# Side-chain substitutions in a nanobody designed against a mycolicibacterial helix-turn-helix protein

The target is a DNA-binding helix-turn-helix protein from *Mycolicibacterium*.

Target sequence: MATLAIDRLTEAEAARVASLEELKAILVDAENRDVKREEFSELFALSIRVLELDQESAAKLFKTSRPTISRWAAGLSAPHILGRPAVFRALRKVANDRLRQHTASVVDASA

Starting nanobody, numbered sequentially rather than by an antibody scheme: DVQLVESGGGLVQPGGSLRLSCAASESFFGKMTMAWYRQGPGEQRELVAVITSKGTINYADSVKGRFTISRDNAKNMVYLLMSNLRPEDTAVYYCNRGGVEPWGQGTQVTVSS

This is the structural model for those sequences.
């Protein structure tokens, strides 16, 4: 009985860590190439969801407004092409922070 | 922009088989972990199977050896082949990207005589 509940929690945490690592890899690649508006929007929306960034937090991070964050995620606008790598780099740093926090929690629970 | 549509559920007899499908939209499908979850009557949603972008697969102990998760990245599809079904497998089945909102409507699987 306890084994099944523990397995569920372990599998769910593993899935989240995998999603964060996958996102980080996508962002590392994206910050090193030209990403056109459509792909920027899809990756930005994916990032906001996986990182669980609300619009207010994202607006503060990118020093912009909540409506601008919404438009970026919806594909209705995007930052200038020269500014897109910096957006991806900032998102990657958030992904790293999430991974460090998650890894620290798992190690503490295992100890 | 991320839409997950589950299908393939139904009523089946114990010992029967079903194949569930999940249609996902998006250009990053092949680079992301996908998973199947289920929620039985009065129960919490639980992880059933997971497949990572690198192809690593894990199953809940209750379904190991009976269920098979797979993916078709060319079609943006994830599948769950369920064999040797039991009444306790009765649930609404959901596909998801690692337990992150939003959830789809799910597809009902009912295992009964």
């Amino acid at each position: 009985m306890a084994t099944l509940a523990i397995d569920r929690l372990t599998e769910a945490e593993a899935a989240r860590v995998a999603s964060l690592e996958e996102l980080k890899a996508i962002l590392v690649d994206a910050e090193n190439r030209d990403v056109k508006r459509e792909e920027f929007s899809e990756l930005f929306a994916l990032s906001i969801r996986v990182l669980e960034l609300d619009q207010e937090s994202a607006a503060k991070l990118f020093k912009t407004s909540r409506p601008t964050i919404s438009r970026w995620a919806a594909g209705l606008s995007a930052p200038h092409i020269l500014g897109r790598p910096a957006v991806f780099r900032a998102l990657r740093k958030v992904a790293n922070d999430r991974l460090r926090q998650h890894t620290a929690s798992v190690v503490d629970a295992s100890a | 922009d991320v839409q997950l549509v589950e299908s393939g559920g139904g009523l089946v007899q114990p010992g029967g088989s079903l194949r569930l499908s999940c249609a996902a939209s998006e250009s990053f499908f092949g680079k992301m972990t996908m998973a199947w979850y289920r929620q039985g009557p009065g129960e919490q949603r639980e992880l059933v199977a997971v497949i990572t972008s690198k192809g690593t697969i894990n199953y809940a102990d209750s379904v190991k050896g009976r269920f098979t998760i797979s993916r078709d990245n060319a079609k943006n599809m994830v599948y769950l082949l369920m064999s040797n079904l039991r009444p306790e497998d009765t649930a609404v089945y959901y596909c998801n990207r690692g337990g992150v909102e939003p959830w789809g409507q799910g597809t009902q699987v009912t295992v009964s005589s």

All structures and outcomes below are computed rather than measured, and real binding may differ from these predictions.

## Round 1: V50Q and R97N

The starting design is the first reference, meaning the best design so far. Two of its residues change together: Val50 in CDR2, which grazes the target's Ala15, and Arg97 in CDR3, which grazes the target's Ser19. The variant ranks lower and is not kept.

It has no reliably predicted binding pose. The loss of two such marginal contacts explains little. Either residue may help support the binding loops, but the effects of the two substitutions cannot be separated.

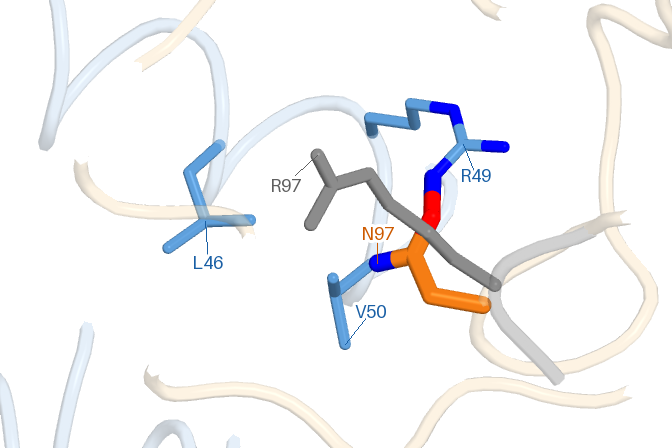
R97N is shown near target residues Leu46, Arg49 and Val50, with the old side chain in gray, the new one in orange and the target's residues in blue, as in all the close-ups. Dashes in these pictures mark polar contacts in a single prediction; the description keeps to bonds found in a majority of the models.

## Round 2: E26H and F28N

Both substitutions lie in CDR1. The nanobody's Glu26 has no stable partner on the target, whereas Phe28 rests against the target's Ile26, Glu42, Leu43 and Leu46. The calculation strongly disfavors the pair, and the reference stands.

The variant cannot be placed on the target with confidence. A small, polar asparagine is a poor substitute for an aromatic ring on a largely hydrophobic patch, so F28N is the likelier cause, although E26H may contribute.

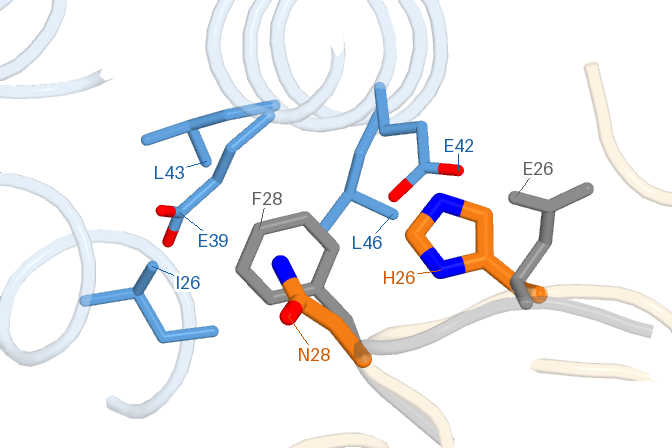
F28N and E26H are shown with target residues Ile26, Glu39, Glu42, Leu43 and Leu46, the variant being overlaid on the earlier design's pose.

## Round 3: G98F

Gly98, in CDR3, lightly brushes the target's Ala15, Arg16 and Ser19. Replacing it with phenylalanine is predicted to be very damaging, and the substitution is discarded.

No dependable pose emerges. Glycine lets a backbone approach a helix closely and adopt conformations that are difficult for other residues. The ring probably either lacks room or forces the loop into another shape.

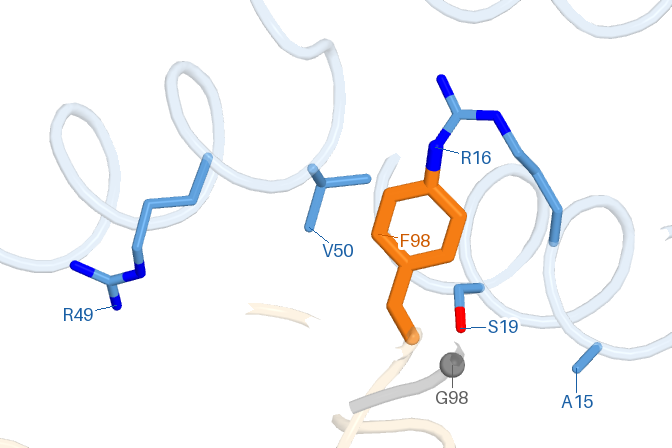
G98F is shown beside target residues Ala15, Arg16, Ser19, Arg49 and Val50.

## Round 4: T52R

The nanobody's Thr52, in CDR2, makes only glancing contact with the target's Ala18 and Glu22. Arginine is predicted to be tolerated here: the variant ranks about level with the reference and does not replace it.

Arg52 packs against Ala18, and elsewhere the nanobody's Val100 picks up a contact with the target's Glu52. Although the new positive charge is near Glu22, no salt bridge appears. The extra packing may be too modest to offset the cost of ordering a long, flexible side chain.

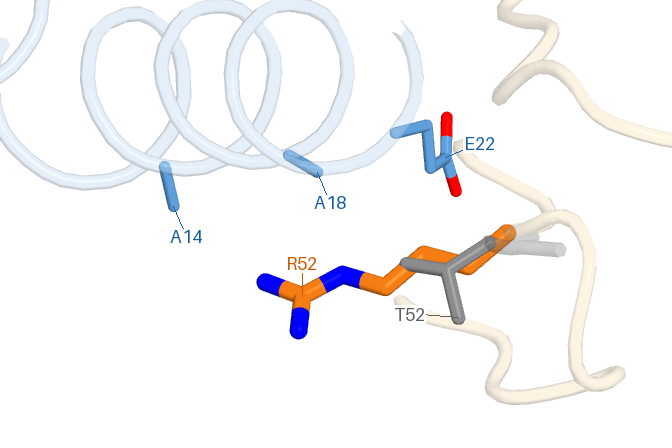
T52R is shown with target residues Ala14, Ala18 and Glu22.

## Round 5: S53G

Ser53, in CDR2, packs against the target's Glu22 and hydrogen-bonds to it through both its side chain and its backbone. With glycine in its place, predicted affinity is essentially unchanged, and the reference retains serine.

Gly53 preserves only the backbone bond. Other nanobody contacts shift: Glu26 forms a salt bridge with the target's Arg49, Met32 meets Glu22 and Leu47 reaches Ala12, while Pro102 loses contact with Arg49. The serine hydroxyl seems dispensable, perhaps because the remaining bonds hold Glu22 adequately or because the new contacts compensate.

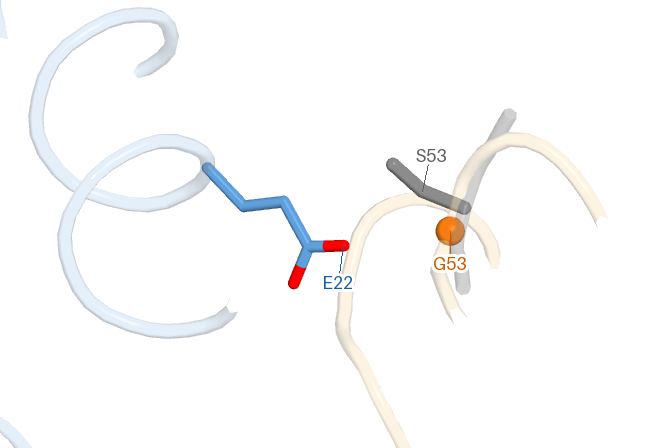
S53G is shown next to the target's Glu22.

## Round 6: T52K

Lysine now replaces the nanobody's Thr52, which lies at the fringe of the target's Ala18 and Glu22. The substitution is predicted to be harmless but brings no clear gain, so it is not adopted.

Like arginine, lysine leans on Ala18 without pairing with Glu22. The two results suggest that this position has room for a long side chain, and that merely placing a positive charge near an acidic residue is not enough to improve the design.

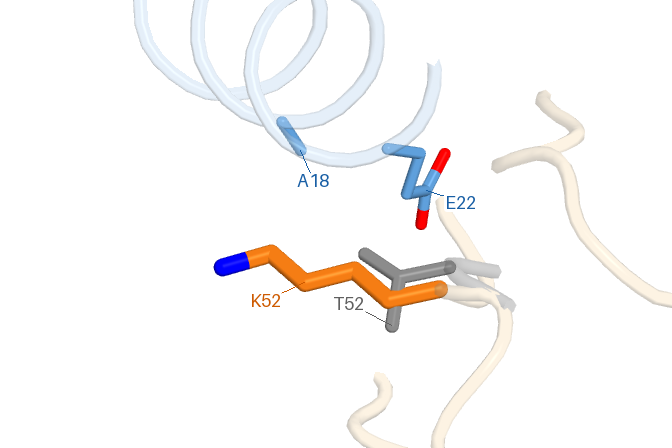
T52K is shown with target residues Ala18 and Glu22.

## Round 7: M32N

Met32, in CDR1, lies against the target's Ser19 and Leu46, which belong to two different helices. The asparagine variant ranks far lower and is set aside.

The prediction no longer settles on a trustworthy complex. Asparagine is shorter and more polar than methionine, so it probably cannot fill the space between these residues, and its amide would be costly to bury beside a leucine.

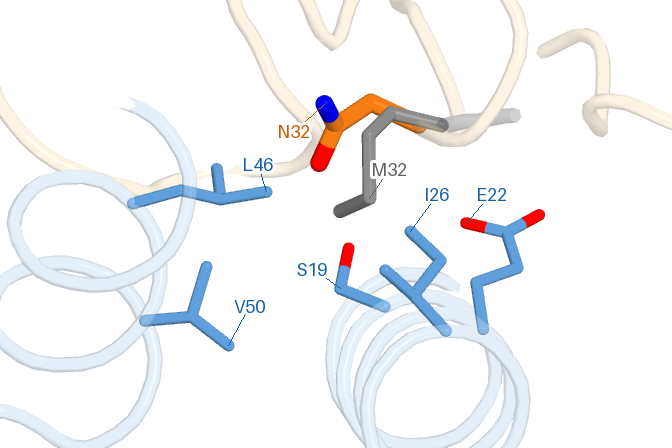
M32N is shown with target residues Ser19, Glu22, Ile26, Leu46 and Val50, the variant being overlaid on the earlier design's pose.

## Round 8: T33I and Y59V

Thr33, in CDR1, hydrogen-bonds to the target's Glu22 through both backbone and side chain. Tyr59, in CDR2, only skims the target's Glu11. Together the substitutions are predicted to be very harmful, and neither is retained.

The pose becomes uncertain. Isoleucine keeps the branched shape of threonine but has no hydroxyl, which would leave a hydrocarbon group beside a carboxylate that needs hydrogen-bond donors. This is a plausible cause, but removing the Tyr59 ring could also disturb the nanobody itself.

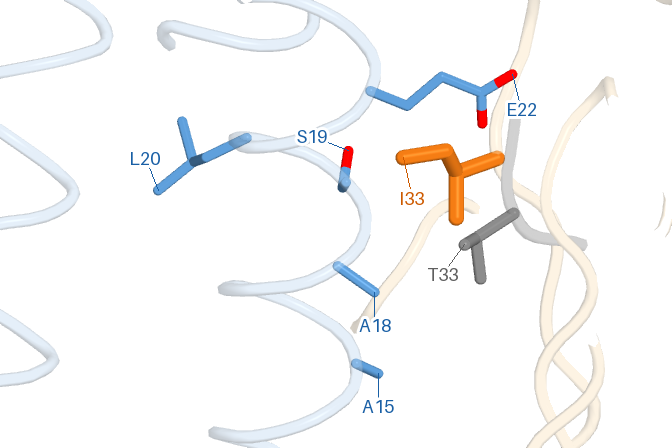
T33I is shown among target residues Ala15, Ala18, Ser19, Leu20 and Glu22.

## Round 9: M32Y

Tyrosine takes the place of the nanobody's Met32, the residue that spans the target's Ser19 and Leu46. Predicted affinity decreases sharply, and methionine stays.

Again there is no credible pose. Since both a smaller polar residue and a larger aromatic one fare badly, the site appears to demand a particular fit. A slender, flexible methionine can presumably follow a space that a rigid ring cannot.

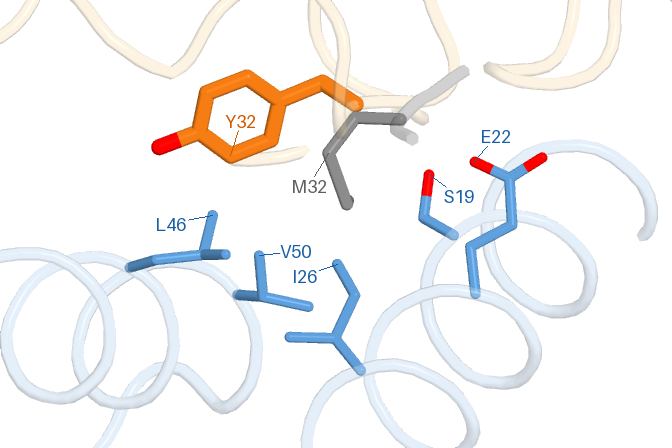
M32Y is shown with target residues Ser19, Glu22, Ile26, Leu46 and Val50.

## Round 10: F28I

This round changes only the nanobody's Phe28, whose ring contacts the target's Ile26, Glu42, Leu43 and Leu46. Isoleucine is strongly disfavored by the calculation and is not carried forward.

The variant has no well-defined position on the target. Because isoleucine is also hydrophobic, that property alone appears insufficient. The reach and flat face of phenylalanine are probably needed to cover all four residues.

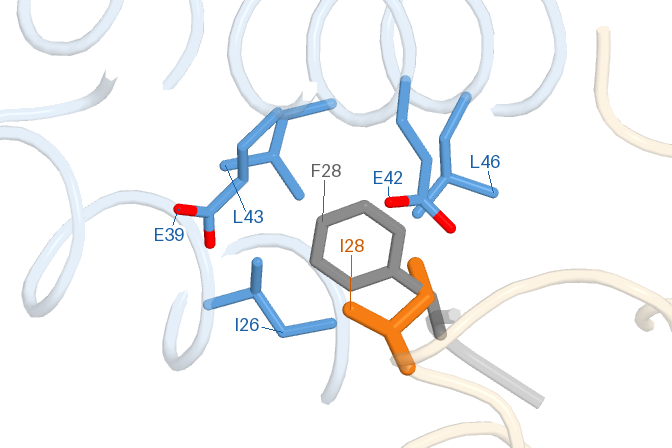
F28I is shown with target residues Ile26, Glu39, Glu42, Leu43 and Leu46.

## Round 11: K31F and M32L

Two neighbors in CDR1 change together: Lys31, which lies along the target's Ile26, and Met32, which touches Ser19 and Leu46. The combination ranks far below the reference and is dropped.

No convincing pose is obtained. Leucine resembles methionine in size and hydrophobicity but is branched, so the result agrees with a need for a slender chain at position 32. It does not establish that need, because the ring introduced at position 31 could also be responsible.

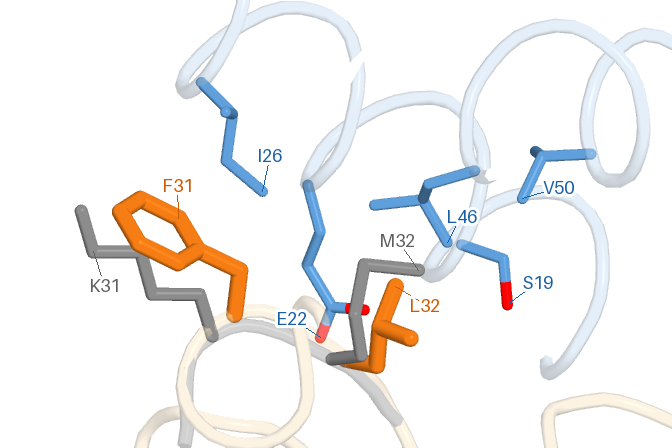
M32L and K31F are shown with target residues Ser19, Glu22, Ile26, Leu46 and Val50, the variant being overlaid on the earlier design's pose.

## Round 12: S27Y

Ser27, in CDR1, forms a hydrogen bond with the target's Glu42. Its replacement by tyrosine is predicted to be highly advantageous, and the variant becomes the new reference.

Tyr27 gives up the hydrogen bond and instead packs against both Glu39 and Glu42. Glutamate has a short hydrocarbon stem behind its charged tip, on which a ring can rest. The gain probably comes from extending the contact surface next to Phe28, which may be worth more than a single hydrogen bond that must compete with water.

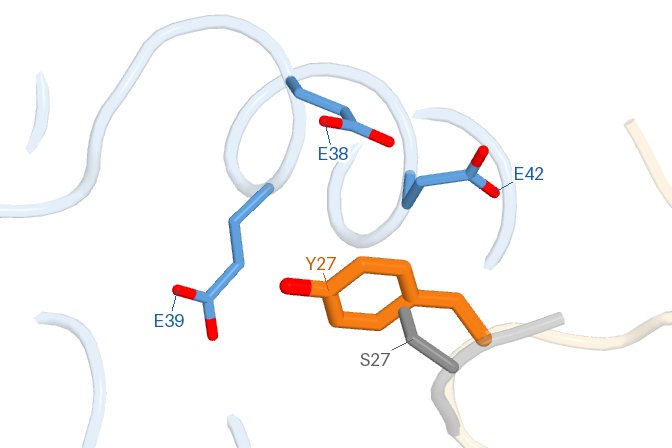
S27Y is shown beside target residues Glu38, Glu39 and Glu42.

## Round 13: K31R and V50F

In the reference, which now carries Tyr27, Lys31 rests on the target's Ile26 and the nanobody's Val50 hardly reaches Ala15. Predicted affinity increases with the two substitutions, and both enter the reference.

Arg31 maintains the contact with Ile26, while Phe50 covers the target's Ala14 and Ala15. The nanobody's Leu47 also gains a contact with Ala12, and its Val100 one with Glu52. Alanines leave a low, nonpolar stretch of helix that should suit a large ring. This makes V50F an appealing explanation, but neither substitution is tested alone.

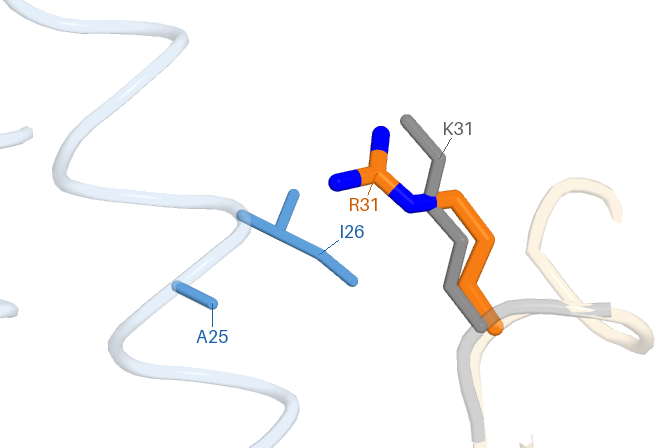
K31R is shown with target residues Ala25 and Ile26.

## Round 14: V100Y

Val100, in CDR3, packs against Glu52 in a loop of the target. Tyrosine at this position is predicted to be helpful, and the variant takes over as the reference.

Tyr100 contacts the target's Arg16, Ser19, Val50 and Glu52, and hydrogen-bonds to the backbone of Arg16. Further nanobody contacts appear as well: backbone hydrogen bonds from Asp1 to Glu42 and from Gly99 to Arg16, and packing of Pro102 on Arg49. Tyrosine seems suited to this partly polar site because its ring can span separate segments of the target while its hydroxyl offers a polar attachment.

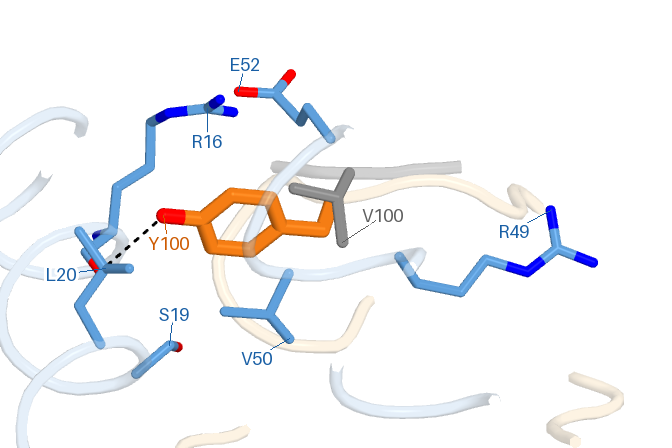
V100Y is shown among target residues Arg16, Ser19, Leu20, Arg49, Val50 and Glu52.

## Round 15: G99R

Gly99, in CDR3, bonds through its backbone to the target's Arg16. Introducing arginine is predicted to be severely damaging, so the reference keeps glycine.

Arg99 only brushes Ala12 and Arg16, and the backbone hydrogen bond is gone. The nanobody's Asp1 loses both its bond to Glu42 and a salt bridge with Arg49, and Leu47 parts from Ala12. Such scattered losses suggest that the whole nanobody shifts. Added bulk, an altered loop conformation and repulsion from Arg16 could each contribute.

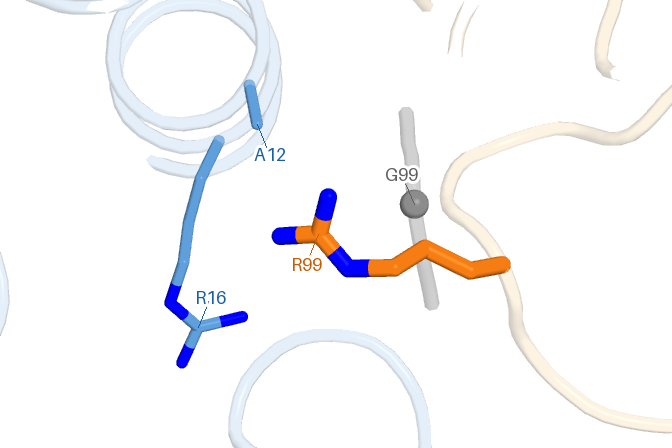
G99R is shown with target residues Ala12 and Arg16.

## Round 16: F28L

Leucine replaces the nanobody's Phe28, which still sits on the target's Ile26, Glu42, Leu43 and Leu46. The variant ranks much lower, and the reference is unchanged.

Of those four partners, Leu28 retains only Ile26. The nanobody's Tyr27 gains a hydrogen bond to Glu39, but Asp1 loses its bond to Glu42, Met32 separates from Leu46, and Pro102 from Arg49. Together with F28I, this suggests that the aromatic ring both fills its own site and positions the surrounding contacts.

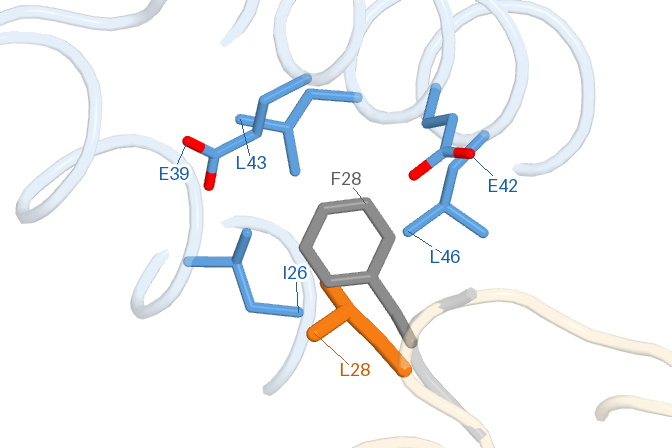
F28L is shown with target residues Ile26, Glu39, Glu42, Leu43 and Leu46.

## The resulting design and the target's preferences

The best design is the reference established in round 14, carrying S27Y, K31R, V50F and V100Y. It ranks far higher than the starting nanobody, and its interface is predicted with confidence.

Final sequence: DVQLVESGGGLVQPGGSLRLSCAASEYFFGRMTMAWYRQGPGEQRELVAFITSKGTINYADSVKGRFTISRDNAKNMVYLLMSNLRPEDTAVYYCNRGGYEPWGQGTQVTVSS

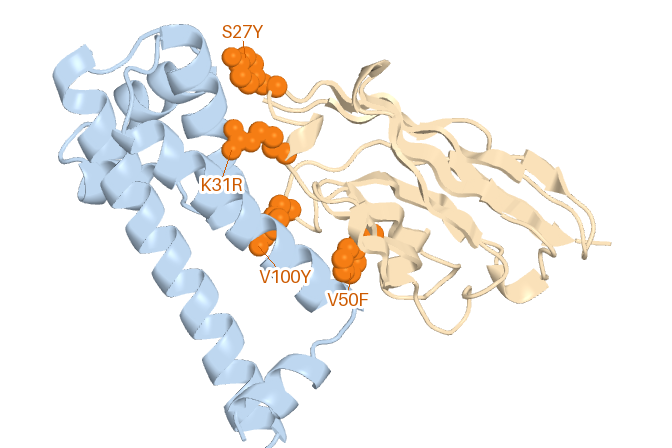
The whole final complex is shown with the target in pale blue, the nanobody in pale orange and the side chains that differ from the start as orange spheres.

The predictions favor a binder built around two hydrophobic CDR1 residues: phenylalanine at position 28, against the target's Ile26, Glu42, Leu43 and Leu46, and methionine at position 32, against Ser19, Glu22 and Leu46. Beside them, the binder's Thr33 and Ser53 hydrogen-bond to Glu22. The Ser53 hydroxyl appears optional, while that of Thr33 seems worth keeping, although it is only removed alongside another substitution.

Around this core, the calculation favors aromatic rings where small side chains leave target surface uncovered. Tyr27, on the target's Glu39 and Glu42, gives the largest predicted gain, and Tyr100 adds more by reaching from Arg16 to Glu52. Phe50 over Ala14 and Ala15 and Arg31 along Ile26 are supported only as a pair. The binder's position 52 accepts a long basic residue without benefit.

The predictions argue against smaller aliphatic residues at binder position 28, against asparagine or tyrosine at position 32, and against bulky side chains in place of Gly98 or Gly99. This target appears to reward rings at positions with room for them, provided that the hydrophobic core and the close approach of the CDR3 backbone are preserved.